User: The target is a DUF3127 domain-containing protein from Bacteroidota, and the binder is an antibody Fv.

Target: MEIEGSVKLIFETQTFNSGFQKREFVITTKEQYPQDIKFELVKDRIDLVDAYNPGDDLKVHFNIRGNEYNGKYFVNLQAWRIEAIAPQAAEPVDFGSAGLPEEPPMADDGAEDDLPF

Starting design: VH: EVQLQESGPSLVKPSQTLSLTCSVTGDPKRLIHLSWIRKFPGNKLEYMGYISLKDNTNYHPSLKSRISITRDTSKNQYYLQLNSVTTEDTATYYCASYFQLVWGAGTTVTVSS VL: DIVLTQSPATLSVTPGDSVSLSCRASQSIEFFLHWYQQKSHESPRLLIKYASESASGIPSRFSGSGSGTDFTLSINSVETEDFGMYFCQQHEDIPSTFGGGTKLEIK

Predicted structure:
């Protein structure tokens, strides 16, 4: 599946006890009702987003990942490829990469880590 | 497009350190990970490891004790060091972009007395 | 490590024949499989990425198919420049691994 948008936020890499690494980023879609959509990157793909900055337009290729935990069902969007989109109009001021506090690594419980940012 | 070119010695003596350079031209900003791959006599390919834009490295476990991948961003160059080489390290060495799947021309290194 | 098994090891054909090369993974790699051609004294040339997507500038006679554990590279009407080695590579899990290769040679 694919979706286009502008980078809003890029979070730091989370490392779990097993050595598994996860990283999250958010895009804002360019539809009439813009949506802030969070994606997860895993394994060696955690660095795909390093080529981009807040405000950059990109296409995200992703899979929908569903999980069940204690009778609760969760959905994550797992990105696996990111592509740049042709140059856009003037960008807003880039506050997204500056001043954001570093968050601690999240617990190794993927069923409950889909919080909006 | 990114372009990659390996350089370094073609002959290294056993127990020495093999040192290779990968020069990057074209569009280096989109080179997220630079990786090293080698092809042994007999056409076996081995993935050696990569370095990220943040200088984080990931090495093949069998090489972890003797491999080092580094870079110099001011020169757009990436470096492979392989310590304590033996004749079994004789191979053609390639640098490649990990995600763009672009390969350099390769450089053949013989480890021999 | 994920093992990729390519078959056959050698495939002898006449120009104009159509062929299929197999790559089998030891566990699911979804669609994270790439195909390369390598001729003598040359670097690998990317043919197919992500199981079925043609790389830039690759002739349409090359196509890829499969997902999970079983993957196929198809060459319709082999041309004389197609002879050489063919490798598959997986990028689903660390470390990335390669198949042992298939040699395509003139009969």
């Amino acid at each position: 599946m694919e979706i286009e948008g502008s980078v809003k936020l890029i979070f730091e890499t989370q490392t779990f006890n097993s050595g598994f690494q996860k990283r999250e980023f958010v895009i804002t879609t360019k539809e009439q009702y813009p949506q802030d959509i969070k994606f997860e990157l895993v394994k060696d793909r955690i660095d795909l987003v390093d080529a981009y900055n807040p405000g950059d337009d990109l296409k995200v290729h992703f899979n929908i990942r569903g999980n069940e935990y204690n009778g609760k069902y969760f959905v994550n969007l797992q990105a696996w490829r990111i592509e740049a989109i042709a140059p856009q109009a003037a960008e807003p001021v880039d506050f997204g990469s500056a001043g954001l506090p570093e968050e601690p690594p999240m617990a190794d419980d993927g069923a409950e880590d889909d919080l909006p940012f | 497009e990114v372009q990659l070119q390996e350089s370094g010695p073609s002959l290294v003596k056993p127990s020495q350190t093999l040192s290779l350079t990968c020069s990057v031209t074209g569009d280096p900003k989109r080179l997220i990970h630079l990786s090293w791959i080698r092809k042994f006599p007999g056409n076996k390919l081995e993935y050696m490891g990569y370095i990220s834009l943040k200088d984080n490295t990931n090495y093949h476990p069998s090489l972890k004790s003797r491999i080092s991948i580094t870079r110099d961003t001011s020169k757009n160059q990436y470096y492979l060091q392989l310590n304590s080489v033996t004749t079994e390290d004789t191979a053609t060495y390639y640098c490649a972009s990990y995600f763009q799947l672009v390969w350099g021309a390769g450089t053949t290194v013989t480890v021999s007395s | 490590d994920i093992v990729l098994t390519q078959s056959p090891a050698t495939l002898s054909v006449t120009p104009g024949d159509s062929v299929s090369l197999s790559c089998r993974a030891s566990q699911s790699i979804e669609f994270f499989l790439h195909w390369y051609q390598q001729k003598s004294h040359e670097s690998p040339r990317l043919l197919i990425k992500y199981a079925s997507e043609s790389a830039s500038g690759i002739p349409s006679r090359f196509s890829g198919s499969g997902s999970g554990t079983d993957f196929t590279l198809s060459i319709n009407s082999v041309e004389t420049e197609d002879f050489g080695m063919y490798f598959c590579q997986q990028h689903e899990d660390i470390p990335s691994t390669f198949g042992g290769g298939t040699k395509l040679e003139i009969k």

How does it sit?

Reply: The structures are computed, as is every verdict on whether an edit helps, hurts or preserves binding. H: and L: mark the antibody's heavy and light chains, each numbered sequentially; unprefixed residues are the target's.

The heavy chain covers an acidic helix carrying D44, D47, L48, D50 and A51. Light-chain aromatics lie against W80, while light-chain carboxylates pair with K43, R65 and R81. This design is our first reference, the best so far, on which each step builds.

User: What does H:I32V/H:Y98R do? H:I32 rests on D47, L48 and A51, and H:Y98 hydrogen-bonds to D44.

Reply: Predicted binding is about the same, so the reference stays. In a shifted pose, H:R98 forms salt bridges with D44 and D47, but H:V32 loses steady contact and H:K54 gives up its bridge to D50. Gains and losses may cancel.

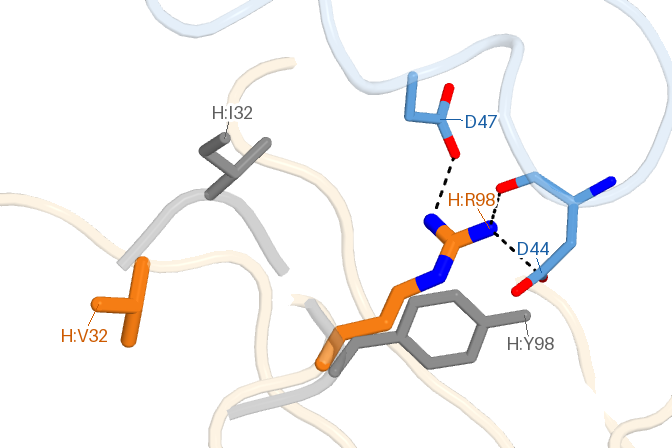
H:I32V/H:Y98R near D44 and D47, with old side chains gray, new ones orange and target residues blue. These views use one predicted model apiece and draw its polar contacts as dashes; the discussion ignores those that don't recur across predictions.

User: And H:K29W/H:K54E/L:F32N? H:K29 grazes A51, H:K54 pairs with D50 near R23, and L:F32 lies against R45 and W80.

Reply: The variant is far less likely to bind, by the model, and has no reliable pose. Putting an acid beside D50 and removing a ring from W80 are both plausible causes.

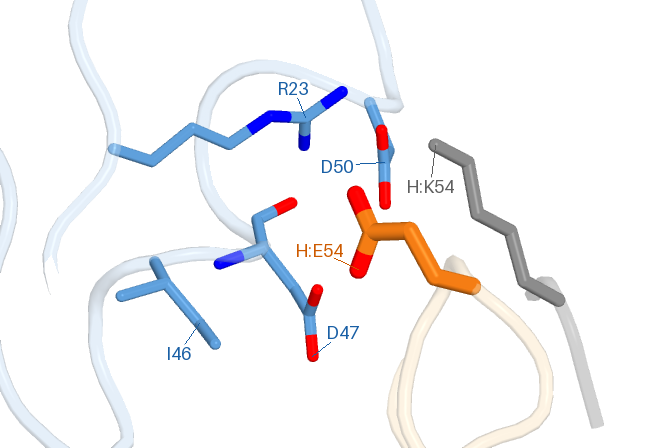
H:K54E with R23, I46, D47 and D50.

User: Next is H:L53I/L:E30R. H:L53 touches D50, and L:E30 forms a salt bridge with R65.

Reply: It underperforms in silico. H:I53 still touches D50, but L:R30 now faces R65 with the same charge. The pose moves, and hydrogen bonds to D47 and R45 disappear. Repulsion is the likelier explanation.

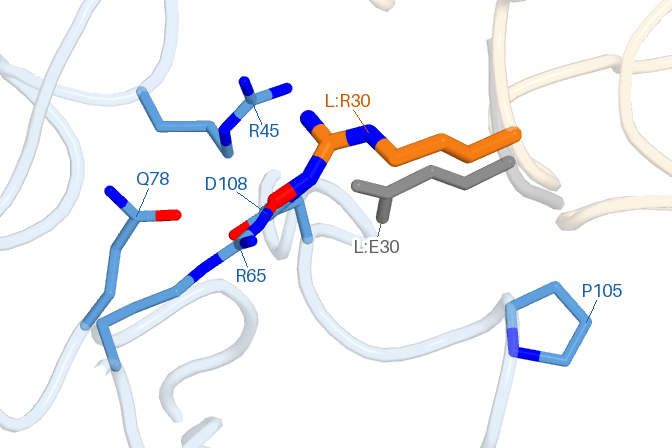
L:E30R with R45, R65, Q78, P105 and D108.

User: What about H:Y50I/L:Y50W/L:E53L? H:Y50 contacts D44, L:Y50 lies on W80 and R81, and L:E53 pairs with R81.

Reply: This is a much poorer predicted binder, with no dependable placement. Leucine cannot pair with R81, and tryptophan may crowd that patch, though the three effects cannot be separated.

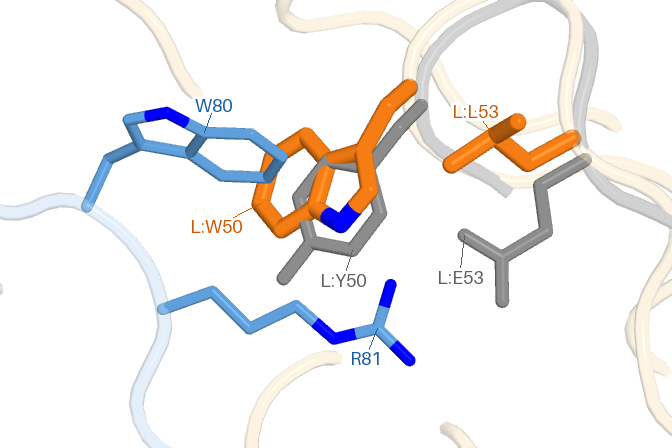
L:Y50W/L:E53L with W80 and R81.

User: How does H:L53G/L:F32M fare? The leucine meets D50, and the phenylalanine meets R45 and W80.

Reply: The modelled interaction holds roughly level, and the reference is unchanged. L:M32 keeps only W80, and H:G53 hardly reaches D50. As the pose shifts, H:Y50 and H:S52 gain hydrogen bonds to D47 and D50, perhaps offsetting the lost contacts.

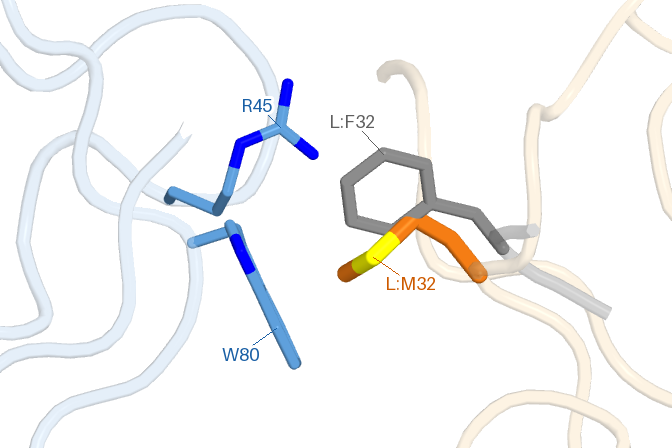
L:F32M with R45 and W80.

User: Consider H:I32K/H:H33Y/L:D93Y. H:I32 covers D47, L48 and A51, H:H33 hydrogen-bonds to D47, and L:D93 pairs with K43.

Reply: It underperforms badly in silico, and no credible pose emerges. Lysine may suit the nonpolar L48 and A51 poorly, while the tyrosines add bulk where two polar contacts were.

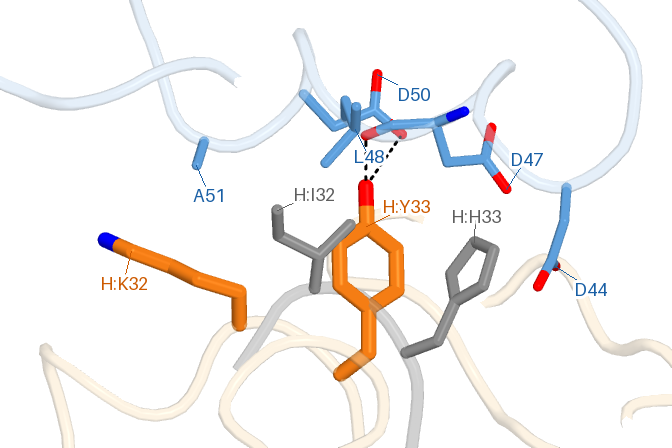
H:I32K/H:H33Y with D44, D47, L48, D50 and A51.

User: What if H:I32V comes with L:H91D? H:I32 has those same three contacts, and L:H91 makes a backbone hydrogen bond with R45.

Reply: The modelled interaction gets stronger, making this the new reference. L:D91 keeps the hydrogen bond and adds a salt bridge to R45, while H:V32 touches D47 and L48. Supplying that arginine with a counter-charge probably helps, although the valine may contribute.

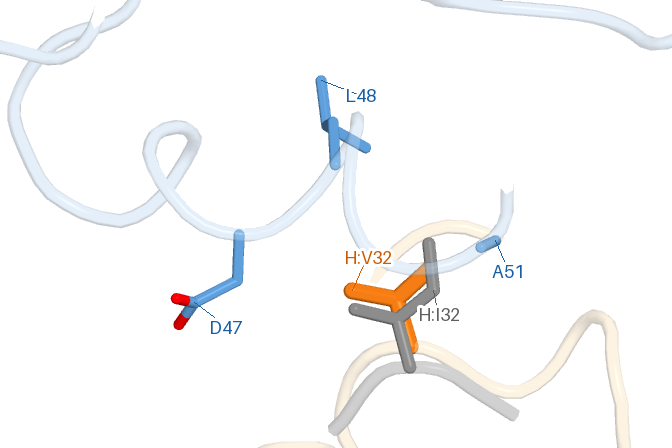
H:I32V with D47, L48 and A51.

User: From there, H:V32I/H:Y50I/H:F99Y? H:V32 touches D47 and L48, H:Y50 touches D44, and H:F99 lies on R45 and L48.

Reply: By the model, binding becomes far less likely. H:I32 regains A51 and H:Y99 keeps both contacts, but H:I50 has no steady partner. The pose shifts, H:Y98 lets go of D44, and L:D93 approaches that acid. Poorer support for D44 may be the cost.

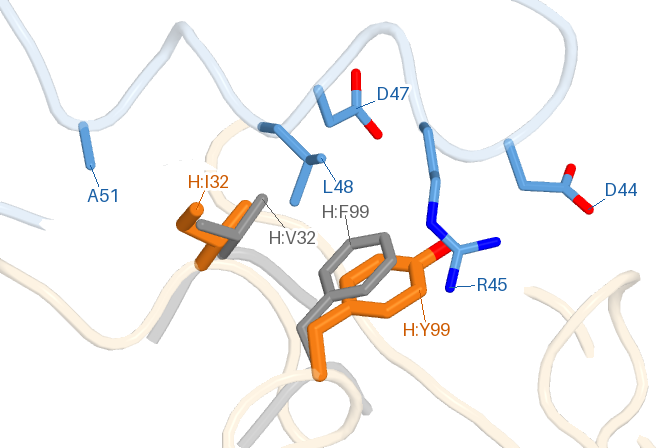
H:V32I/H:F99Y with D44, R45, D47, L48 and A51.

User: And L:F32L/L:D93N? L:F32 sits against R45 and W80, and L:D93 pairs with K43.

Reply: The result is a far poorer predicted binder that lacks a trustworthy pose. Asparagine removes the charge facing K43, and branched leucine may fit W80 less well than phenylalanine or flexible methionine. Either could matter.

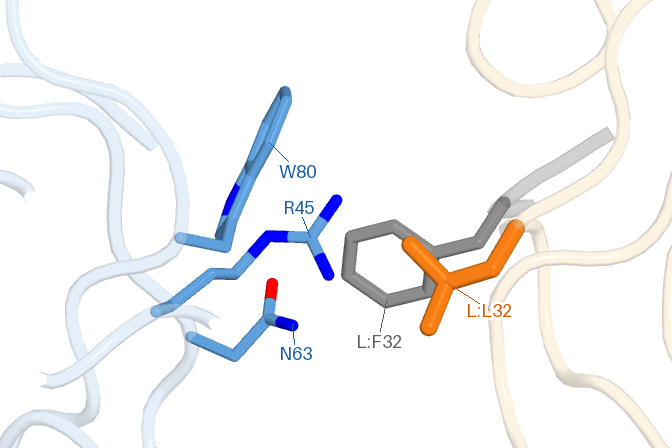
L:F32L with R45, N63 and W80.

User: Take H:V32I/H:H33R/H:K54R. H:V32 meets D47 and L48, H:H33 hydrogen-bonds to D47, and H:K54 pairs with D50.

Reply: The modelled interaction gets weaker. H:R33 bridges to D47, but H:R54 makes no bridge to D50 and H:I32 touches only A51. In the altered pose, H:Y98 leaves D44 and H:F99 leaves R45. One new charge pair apparently cannot repay those losses.

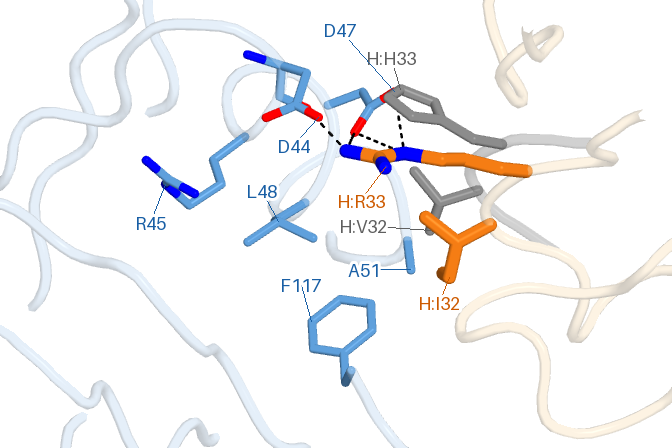
H:V32I/H:H33R with D44, R45, D47, L48 and A51.

User: What of L:K49Y/L:Y50M/L:D93E? Framework residue L:K49 is near the like-charged R81, L:Y50 covers W80 and R81, and L:D93 pairs with K43.

Reply: In silico it underperforms by a wide margin, without a convincing pose. Any relief from removing the lysine may be outweighed by losing the ring at L:50 or lengthening the acid at L:93.

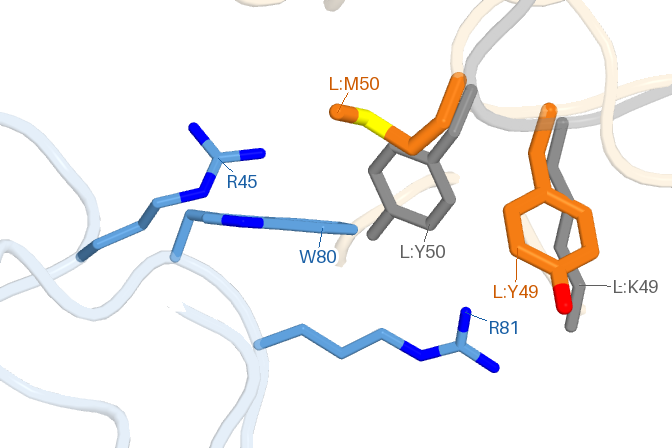
L:K49Y/L:Y50M with R45, W80 and R81.

User: How about H:S52M/L:Y50V? H:S52 only brushes D47, and L:Y50 rests on W80 and R81.

Reply: The model rates it much less likely to bind and cannot place it reliably. Valine is probably too short to span W80 and R81, and methionine could crowd the helix.

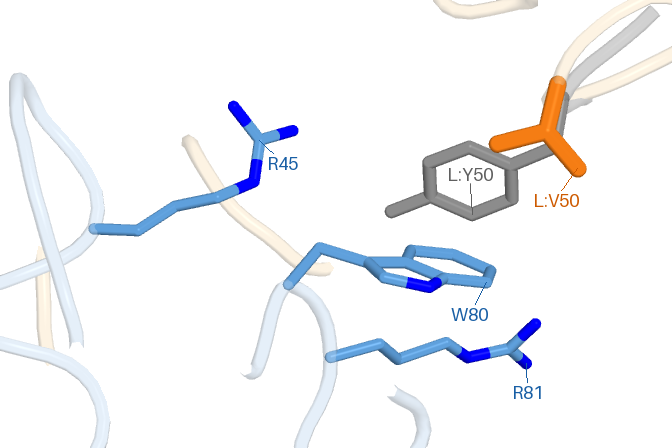
L:Y50V with R45, W80 and R81.

User: Now H:N56K/H:Y98R. H:N56 has no steady contact, and H:Y98 hydrogen-bonds to D44.

Reply: This outperforms the reference in silico and replaces it. H:K56 pairs with D47 and H:R98 with D44, although H:R98 is also near R45 and L:D93 loses its bridge to K43. Positive charge seems to suit the acidic helix. Since H:Y98R brought no net gain alongside H:I32V earlier, the lysine or the changed background may be needed.

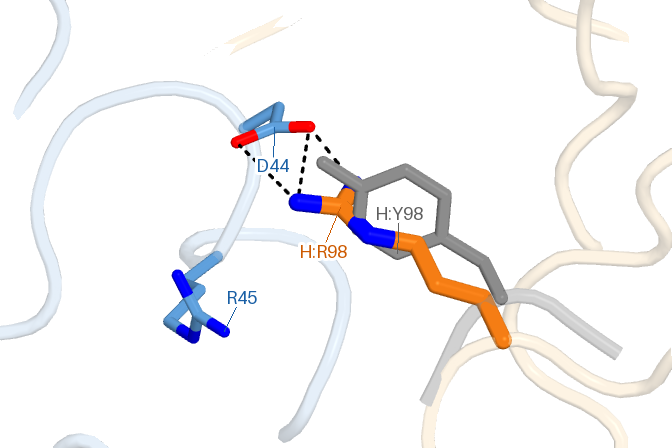
H:Y98R with D44 and R45.

User: What follows from H:V32L/H:R98E/H:F99Y? H:V32 touches D47 and L48, H:R98 pairs with D44 near R45, and H:F99 covers R45 and L48.

Reply: It is a poorer predicted binder. H:L32 touches L48 and A51 and H:Y99 keeps its contacts, but H:E98 finds no steady partner. New hydrogen bonds from H:Y50 and H:N58 to D44 seem not to replace the salt bridge.

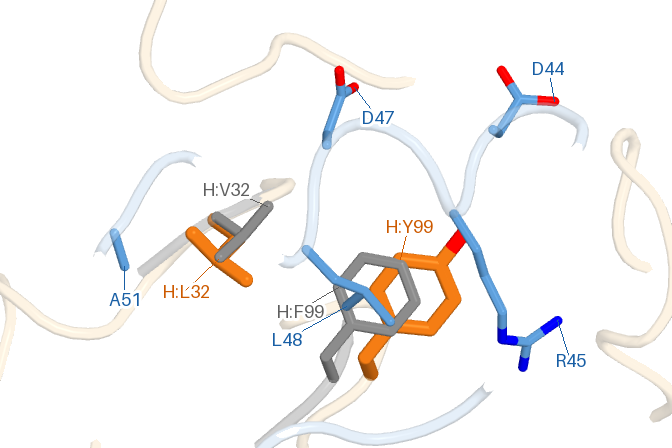
H:V32L/H:F99Y with D44, R45, D47, L48 and A51.

User: And H:L53N/L:Y50G? H:L53 now rests on D50 and A51, and L:Y50 on W80 and R81.

Reply: The modelled interaction gets much weaker. H:N53 hydrogen-bonds to D50 and L:K49 reaches E83, but L:G50 scarcely meets W80. Since even glycine was tolerated at H:53 earlier, the missing tyrosine is the stronger suspect.

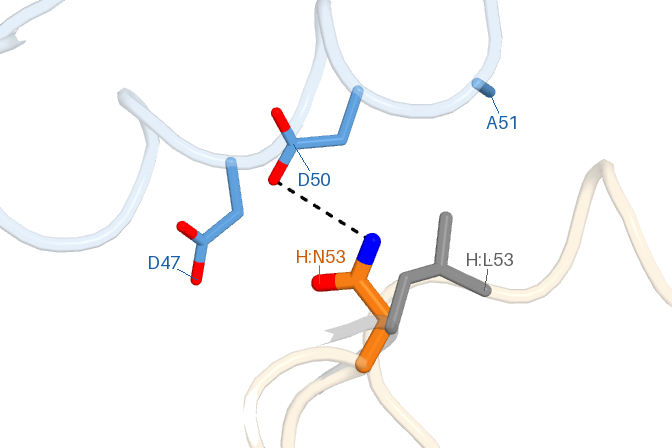
H:L53N with D47, D50 and A51.

User: What does H:Y50F/L:K49P do? H:Y50 now just skims D44 and D47, and L:K49 is near R81.

Reply: Binding is far less likely, by the model. H:F50 skims only D47, and L:P49 has no steady contact. The pose moves, pulling H:V32 off the helix and breaking the hydrogen bond from H:H33 to D47. Proline may distort the framework, though the lost hydroxyl could also count.

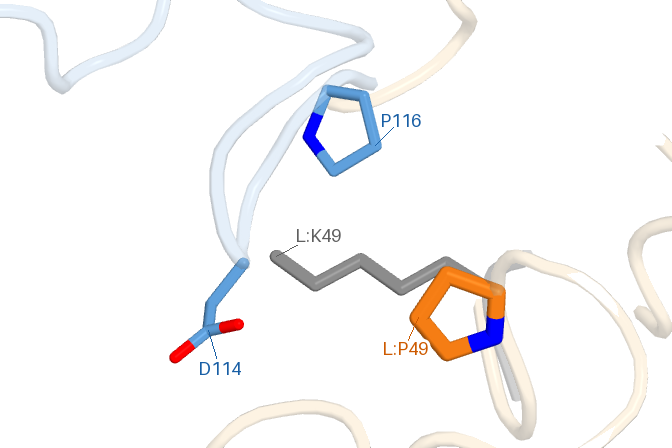
L:K49P with D114 and P116.

User: What about H:R30H/H:L101F/L:S96L? H:R30 hydrogen-bonds to the A51 backbone and touches Y52 and A84; the other two have no steady target contact.

Reply: It is a better predicted binder and becomes the reference. H:H30 lies against A51, Y52 and A84, while H:F101 and L:L96 remain off the target and L:D93 nears D44. The contacts do not clearly explain the gain; better packing within the antibody is one possibility.

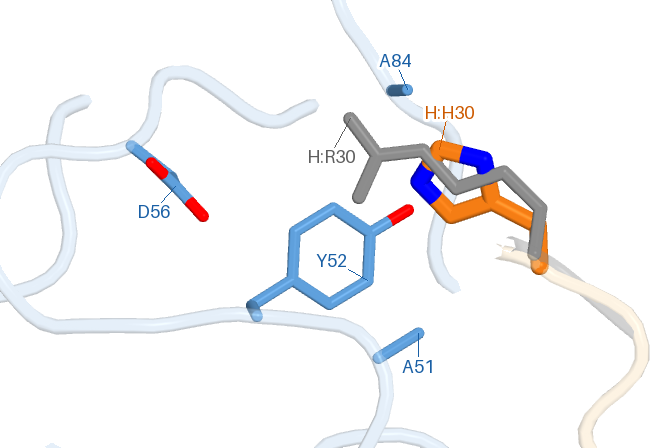
H:R30H with A51, Y52, D56 and A84.

User: Which design is best overall, and what does this target want?

Reply: That reference is best, a far better predicted binder than the start, with a confidently modelled interface. It carries H:R30H/H:I32V/H:N56K/H:Y98R/H:L101F/L:H91D/L:S96L.

Final design: VH: EVQLQESGPSLVKPSQTLSLTCSVTGDPKHLVHLSWIRKFPGNKLEYMGYISLKDKTNYHPSLKSRISITRDTSKNQYYLQLNSVTTEDTATYYCASRFQFVWGAGTTVTVSS VL: DIVLTQSPATLSVTPGDSVSLSCRASQSIEFFLHWYQQKSHESPRLLIKYASESASGIPSRFSGSGSGTDFTLSINSVETEDFGMYFCQQDEDIPLTFGGGTKLEIK

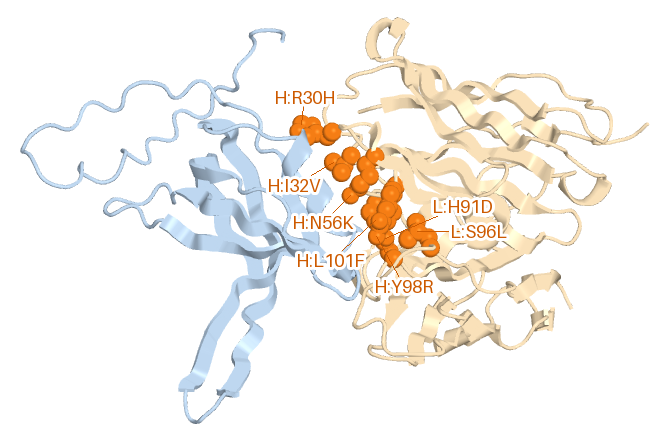
The whole final complex, with the target pale blue, the binder pale orange and side chains that differ from the start as orange spheres.

The predictions favor matching charges patch by patch. On the acidic helix, H:R98, H:K56 and H:K54 meet D44, D47 and D50, with H:H33 hydrogen-bonding to D47. The basic residues call for acids: L:D91 for R45, L:E92 for K43, L:E30 for R65 and L:E53 for R81.

They also favor nonpolar cover: compact H:V32 and aromatic H:F99 at L48, H:H30 against Y52 and A84, and the rings of L:F31, L:F32 and L:Y50 on W80.

They argue against reversing those charges, putting proline at L:49, or replacing L:Y50, H:Y50 or L:D93. Every variant altering one of those three residues underperforms heavily in silico, but edits always came in groups, so each position's importance remains an inference.